Mutating a minibinder against a fungal cis-CaaD-like tautomerase domain

A surface that mixes charged side chains, exposed backbone and small nonpolar patches poses a matching problem. A binder has to cover the nonpolar parts while replacing the hydrogen bonds that the polar parts make with water. Here that surface belongs to a tautomerase cis-CaaD-like domain-containing protein from Mytilinidiaceae, and the binder has 74 residues. All structures and changes in binding are computed, and none is confirmed by measurement.

Target sequence: MPFYDIHHHFPLDQTQRGEIASRITALHCTHFTTPSLFLNIRFTQDDAKNISTYVGGERVGINYIHAHIRPRKTPADSEVRELYNSLIIQIAAIWQDILGYSAYRETGSLETPMNPHSVFVLDDIAAGYEQGFLLPEAGGDKRWIEENMREFERRANAEAPCEDHDMQRLVKEIHAREDLS

Starting binder: MYRIKEEKFTDREVRNLISLLEYWKEYGEAPPNYKGTVYEAVLDAAEAAESAEARRAVLDELIAQAEEILERRK

Structure prediction before any mutation:
Amino acid sequence: MPFYDIHHHFPLDQTQRGEIASRITALHCTHFTTPSLFLNIRFTQDDAKNISTYVGGERVGINYIHAHIRPRKTPADSEVRELYNSLIIQIAAIWQDILGYSAYRETGSLETPMNPHSVFVLDDIAAGYEQGFLLPEAGGDKRWIEENMREFERRANAEAPCEDHDMQRLVKEIHAREDLS
Amino acid sequence: MYRIKEEKFTDREVRNLISLLEYWKEYGEAPPNYKGTVYEAVLDAAEAAESAEARRAVLDELIAQAEEILERRK
């Protein structure tokens, strides 16, 4: 039940932001048993007049992604580290596919203003609250869904004026995804 | 007056071109490392401008052309 905090230096429109958000959501849901309703992404653009990022002591505008996720194991666990590295590489690839150049260039001379400067996984969500629910520990999602399925369905079936379109989408996704049911 | 050769660009590339042109307008500097990319000819047209005022006019015209391309492509 992650929070992706995406900062970009260059102007992006809602189509570009939407494509990035859609692809990162699908990627995360492929790697984890997370329902897409509980995947959060925020875009923030730098103020062109007030760049506040520094790299190597130099003030520069950069694009970067902080992926906040629930802790699974210590960072020294090589299996967990490989999972995080795989996620990071695929996030960078999504970004470059949507915003990068069509031809790959080597090293920093291939850096474009639209490429990500950095992607970090921060496994720092110790606890959370979303949609009226306390979140499970990482890996407990399927059991948590089973425990709350009646409440999900109750809210999804609510009539006007209490209609809950988010819960309708969640229940539909749970039925469609074998890894959630 | 430079005319964007729209057949060289996917829809994603046209949007990215707008982002690169808007960057130039906002920061007063050309995007780095654009030579050798599909965007080179368009950005070279802006680079060729005689002054900052002329360049802003070229950037505005190129953005308008790119937006028109997206509008026609839906």

The binder's first helix supplies most of the starting interface, from R12 at one end to Y27 at the other. The following loop rests P31 and P32 against target P113, while binder T37 and Y39 lie against target Y101. Each mutant is built on and compared with the reference, the best design so far, which is initially the starting binder. Mutations always refer to the binder.

R12K, E13Y, S19N and Y34P — predicted call: far worse. The mutant cannot be placed on the target with confidence, so its contacts are unknown. In the reference, R12 forms salt bridges with target E19 and D97 and leans on target I98, while S19 hydrogen-bonds to target Q16 and the backbone of target P11. Lysine keeps the charge but lacks arginine's broad hydrogen-bonding head, and asparagine may crowd serine's place. Binder E13 and Y34 have little or no contact to lose, though no single mutation can be blamed.

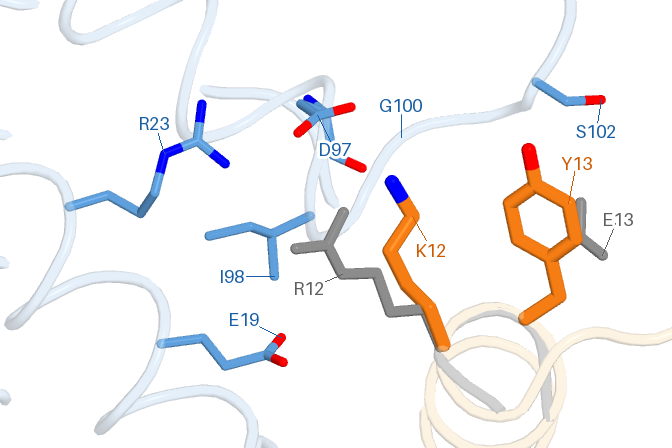
R12K and E13Y overlaid on the reference pose near target E19, R23, D97 and I98, with old side chains gray, new ones orange and target residues blue. The close-ups each come from a single predicted structure, whose polar contacts are dashed; the text follows the consensus of the predictions, so the two can differ.

Carrying R12M and R15K, the binder is predicted to bind worse than the reference. No reliable pose emerges. Methionine could still cover target I98, but it cannot pair with the acids beside it. Further along the helix, R15 had bridged to target D13 and rested on target T15, and lysine preserves its charge. The lost charge at binder position 12 is the likelier cause, though that is an inference.

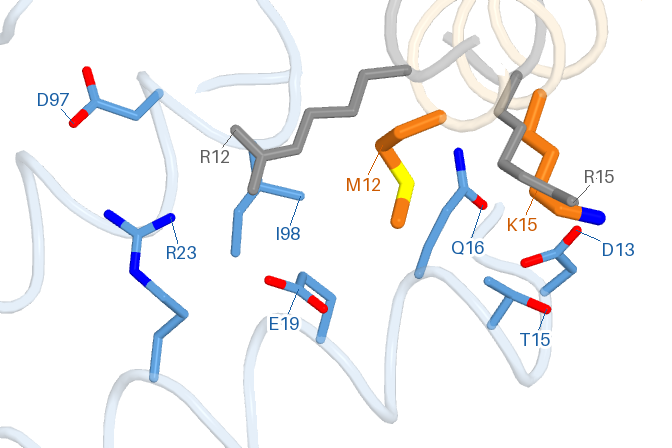
R12M and R15K with target D13, T15, E19, D97 and I98.

After R12H and T37F, the binder is expected to show a large loss in affinity relative to the reference. Its placement is again uncertain. Histidine is shorter than arginine and mostly neutral, so it probably cannot span target E19 and D97. In the loop, phenylalanine puts a bulky ring where the small T37 met target Y101, which could also hurt.

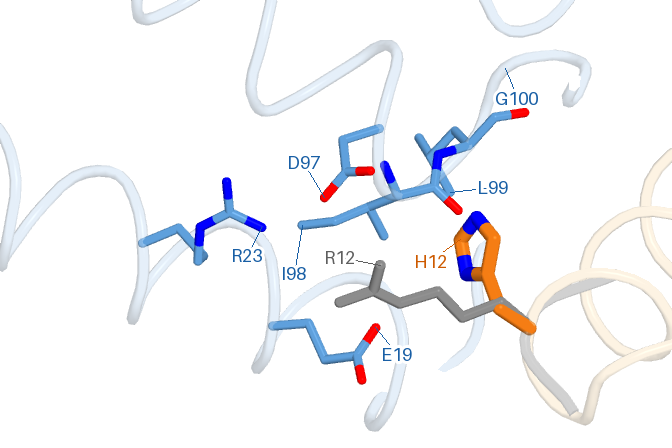
R12H overlaid on the reference pose, near target E19, R23, D97 and I98.

P32L and Y34W — predicted call: worse. Both lie in the binder's loop, where P32 sits against target P113 and Y34 only grazes target Y101. Larger nonpolar side chains might bury more surface, but the mutant has no dependable pose. Losing proline may loosen the loop, or tryptophan may fit it poorly.

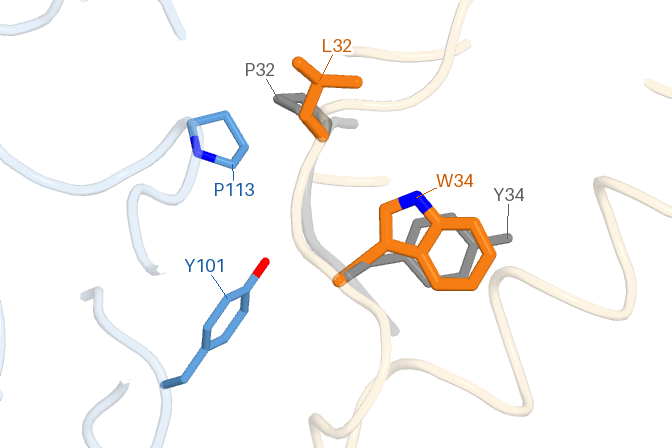
P32L and Y34W overlaid on the reference pose, beside target Y101 and P113.

Carrying N16R, Y23R, E26R and Y27R, the binder is predicted to bind far worse than the reference. The model finds no convincing placement. N16 had hydrogen-bonded to target Q16 and to the backbone of target I98 and L99, a close fit that long arginine is unlikely to copy. Both tyrosines had lain against target H9, with Y27 also hydrogen-bonding to it and reaching target A48 and I51. Binder E26 was marginal. Clustered positive charges seem a poor substitute for rings on this largely uncharged patch.

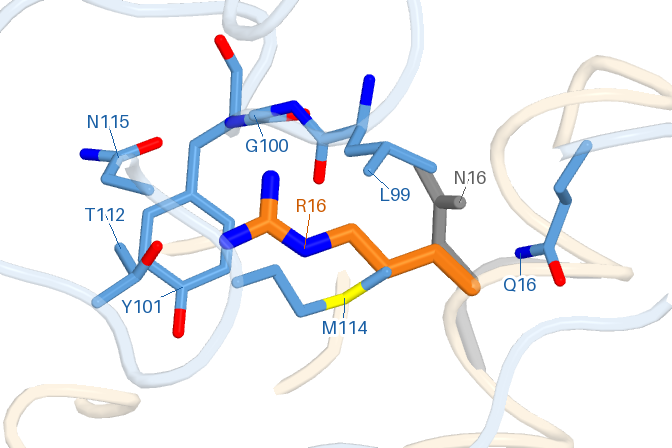
N16R overlaid on the reference pose, among target Q16, L99, G100 and M114.

After Y23L, N33I, Y34V and G36D, the modelled affinity falls far below that of the reference. No trustworthy pose is available. Leucine keeps position 23 nonpolar but gives up the flat ring that met target H9. The replaced loop residues hardly engaged the target, so any harm there may come from branched side chains and the loss of glycine changing the loop's shape.

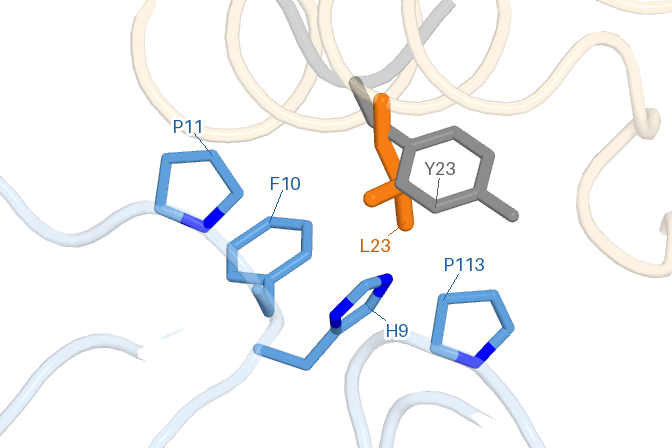
Y23L with target H9, F10, P11 and P113.

S19R and L20F — predicted call: far worse. These neighbors face the target from the binder's first helix, S19 bonding to target Q16 and the P11 backbone, and L20 touching target M114. Both replacements are larger and may hold the helix away from the surface. With no well-defined pose, crowding remains a guess.

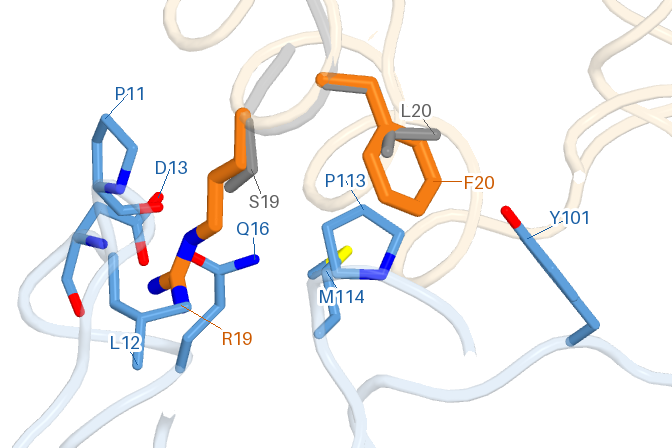
S19R and L20F overlaid on the reference pose, near target P11, Q16 and M114.

Carrying R15H and N33G, the binder is predicted to bind better than the reference. H15 trades the salt bridge to target D13 for a hydrogen bond, keeps the contact with target T15 and adds one with target Q16. Binder R12 also gains a hydrogen bond to the backbone of target D97. A compact ring may let this end of the helix settle more snugly. G33, like the asparagine before it, only skims the target, but it could relax the loop, so the credit cannot be divided. Both mutations enter the reference.

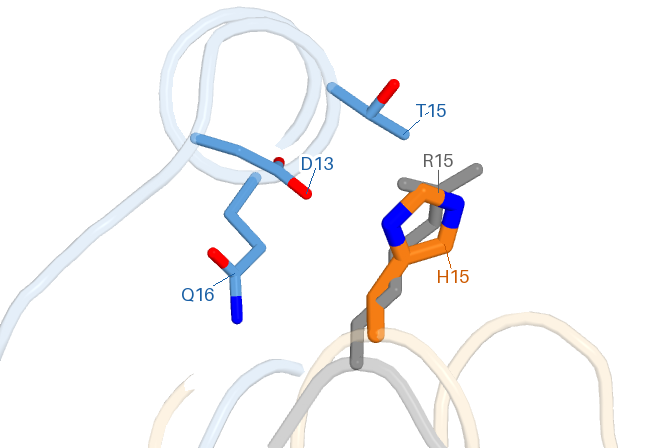
R15H with target D13, T15 and Q16.

After R12W and H15M, the binder is expected to show a large loss in affinity relative to the reference. Its position on the target is unresolved. Tryptophan cannot form salt bridges with target E19 and D97, and methionine cannot replace the histidine's hydrogen bond to target D13. Leaving these acids without partners plausibly costs more than the added nonpolar surface returns.

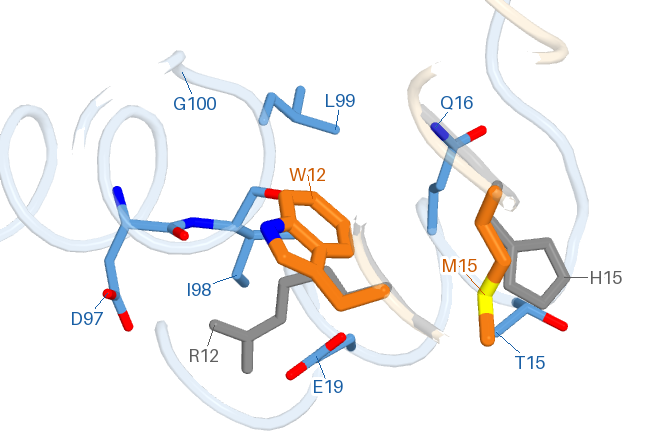
R12W and H15M overlaid on the reference pose, near target T15, Q16, E19 and D97.

E22K, P32V, E61D and K74A — predicted call: far better. K22 lies against target P11, which the glutamate only brushed, while V32 loosens the contact with target P113. Positions 61, in the third helix, and 74, at the binder's end, stay clear of the target. Elsewhere, the backbone of binder H15 gains a hydrogen bond to target Q16 and binder T37 meets target A103, while binder N16 and L20 lose touch with target M114. Lysine's hydrocarbon stem suits a proline ring, but these mixed changes do not explain so large a gain. All four mutations are carried forward.

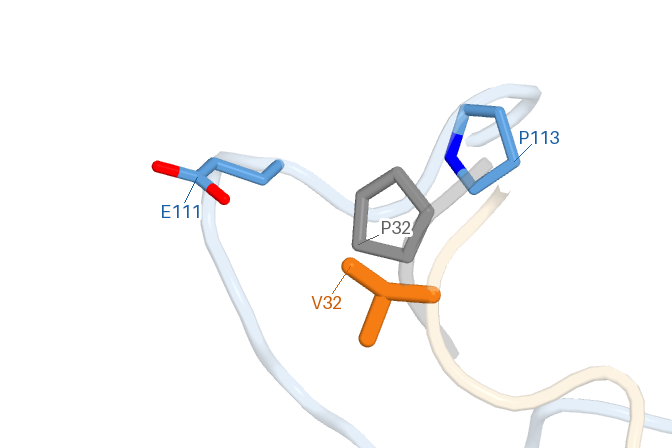
P32V beside target E111 and P113.

Carrying V32P and D60S, the binder is predicted to bind better than the reference. The restored proline sits against target E111 and P113, which valine only grazed. Position 60, in the third helix, has no steady contact before or after. A stiffer, better-seated loop is the natural reading, and it suggests that the previous mutant gained despite its valine, although D60S could contribute indirectly. This mutant becomes the reference.

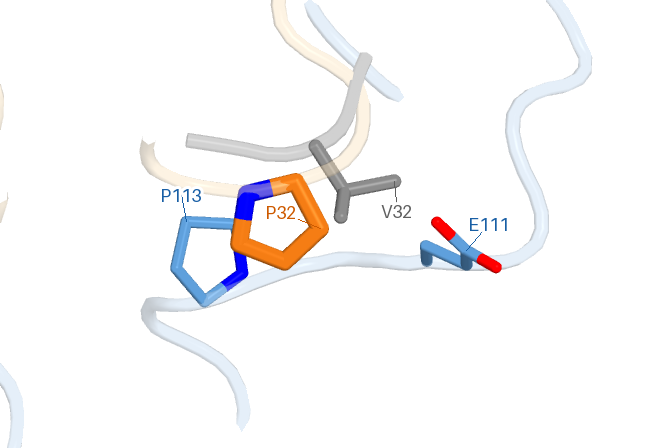
V32P beside target E111 and P113.

After K35R and Y39R, the computed affinity drops far below that of the reference. In the loop, R35 loses lysine's faint contact with target T107. In the second helix, R39 hydrogen-bonds to the backbone of target G100, where tyrosine had just brushed target A103. However, the whole binder shifts. Its R12 loses the bond to the target D97 backbone, its Y23 moves from target H9 to F10, and its Y27 exchanges a backbone bond to target H9 for another bond to that residue. The new bond at the edge apparently does not repay the disturbance along the first helix.

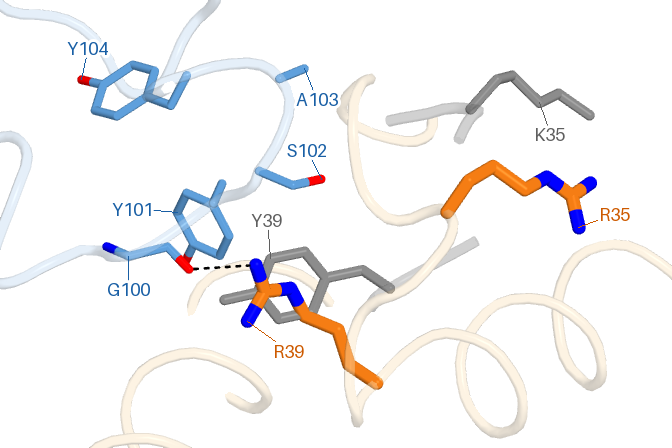
Y39R and K35R with target G100, Y101, A103 and Y104.

K22E and G33S — predicted call: far worse. E22 still rests on target P11, so that contact alone cannot account for any advantage of lysine, and S33 remains peripheral. Binder Y23 slides from target H9 to F10, binder Y27 leaves target P11, and binder P31 leaves target P113. New contacts, including binder L20 with target Y101, evidently do not compensate. Positive charge at 22 may suit a site with several acids, or glycine at 33 may permit a favorable loop shape, and this mutant cannot separate the two.

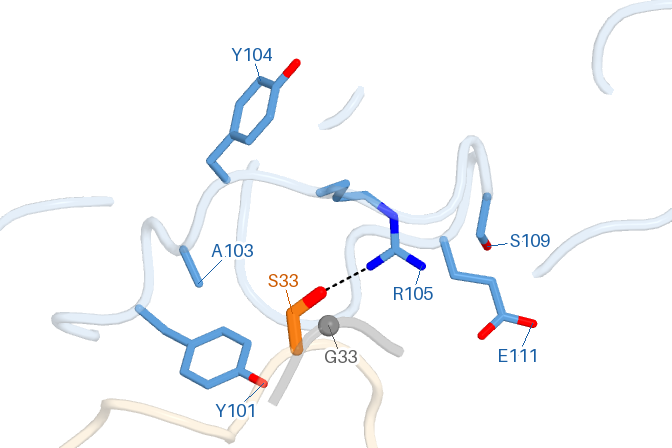
G33S near target Y101, Y104, S109 and E111.

Carrying N16L, P31K, Y34S and K35E, the binder is predicted to bind far worse than the reference. L16 touches target F10 and L99 but cannot make asparagine's hydrogen bonds to target Q16 and the I98 and L99 backbone. K31 gives up target P113, and S34 and E35 lose their predecessors' light contacts. The pose shifts, and binder H15 and Y27 lose hydrogen bonds as well. Unpaired polar groups and a detached loop are both plausible causes.

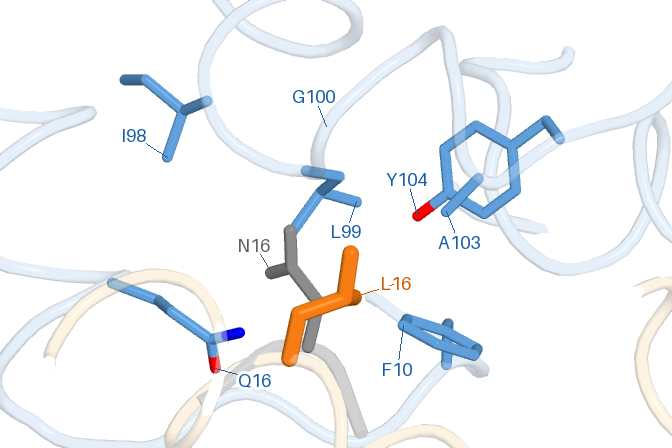
N16L among target F10, Q16, I98 and L99.

After N16V and Y23Q, the binder is expected to show a large loss in affinity relative to the reference. No credible pose remains. Valine has no amide for the target's backbone, and glutamine lacks the ring with which Y23 covers target H9, P11 and P113. Either loss could be responsible.

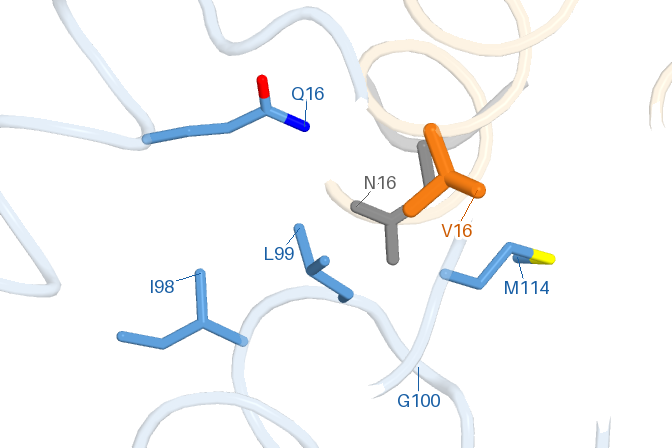
N16V near target Q16, I98, L99 and M114.

The best design is therefore the reference reached with V32P and D60S. It differs from the start by R15H, E22K, N33G, D60S, E61D and K74A, has a confidently modelled interface, and is predicted to bind far better than the starting binder.

Final binder: MYRIKEEKFTDREVHNLISLLKYWKEYGEAPPGYKGTVYEAVLDAAEAAESAEARRAVLSDLIAQAEEILERRA

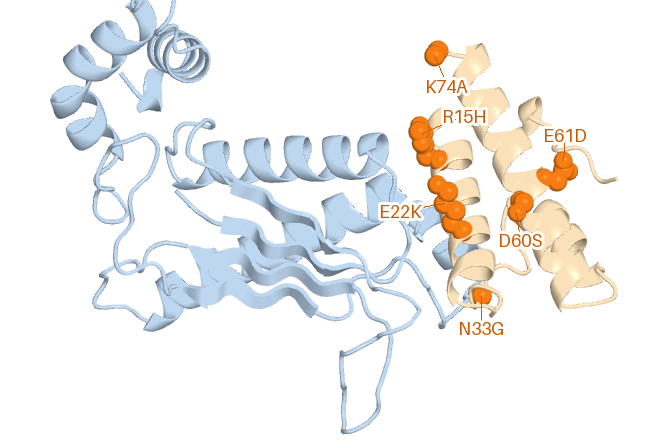
The final complex, with the target pale blue, the binder pale orange and side chains that differ from the start as orange spheres.

The predictions favor a binder whose first helix carries the interface, with the caution that no mutation was tested alone. At binder position 12 they favor arginine, whose reach and charge serve target E19 and D97 despite nearby target R23. Around target D13, Q16 and the exposed backbone, they favor compact hydrogen-bonding side chains: histidine at 15, asparagine at 16 and serine at 19. Binder L20 covers target F10, lysine is favored at 22 beside target P11, and tyrosines at 23 and 27 suit the target's H9 and P11 patch, with binder E26 bonding to target Q45. In the loop, they favor prolines at 31 and 32 against target P113, glycine at 33, and the small T37 against target A103 and Y104. They argue against nonpolar replacements at 12 and 16, extra bulk at 19 and 20, loss of the aromatic rings, and new peripheral contacts that come at the price of moving the first helix.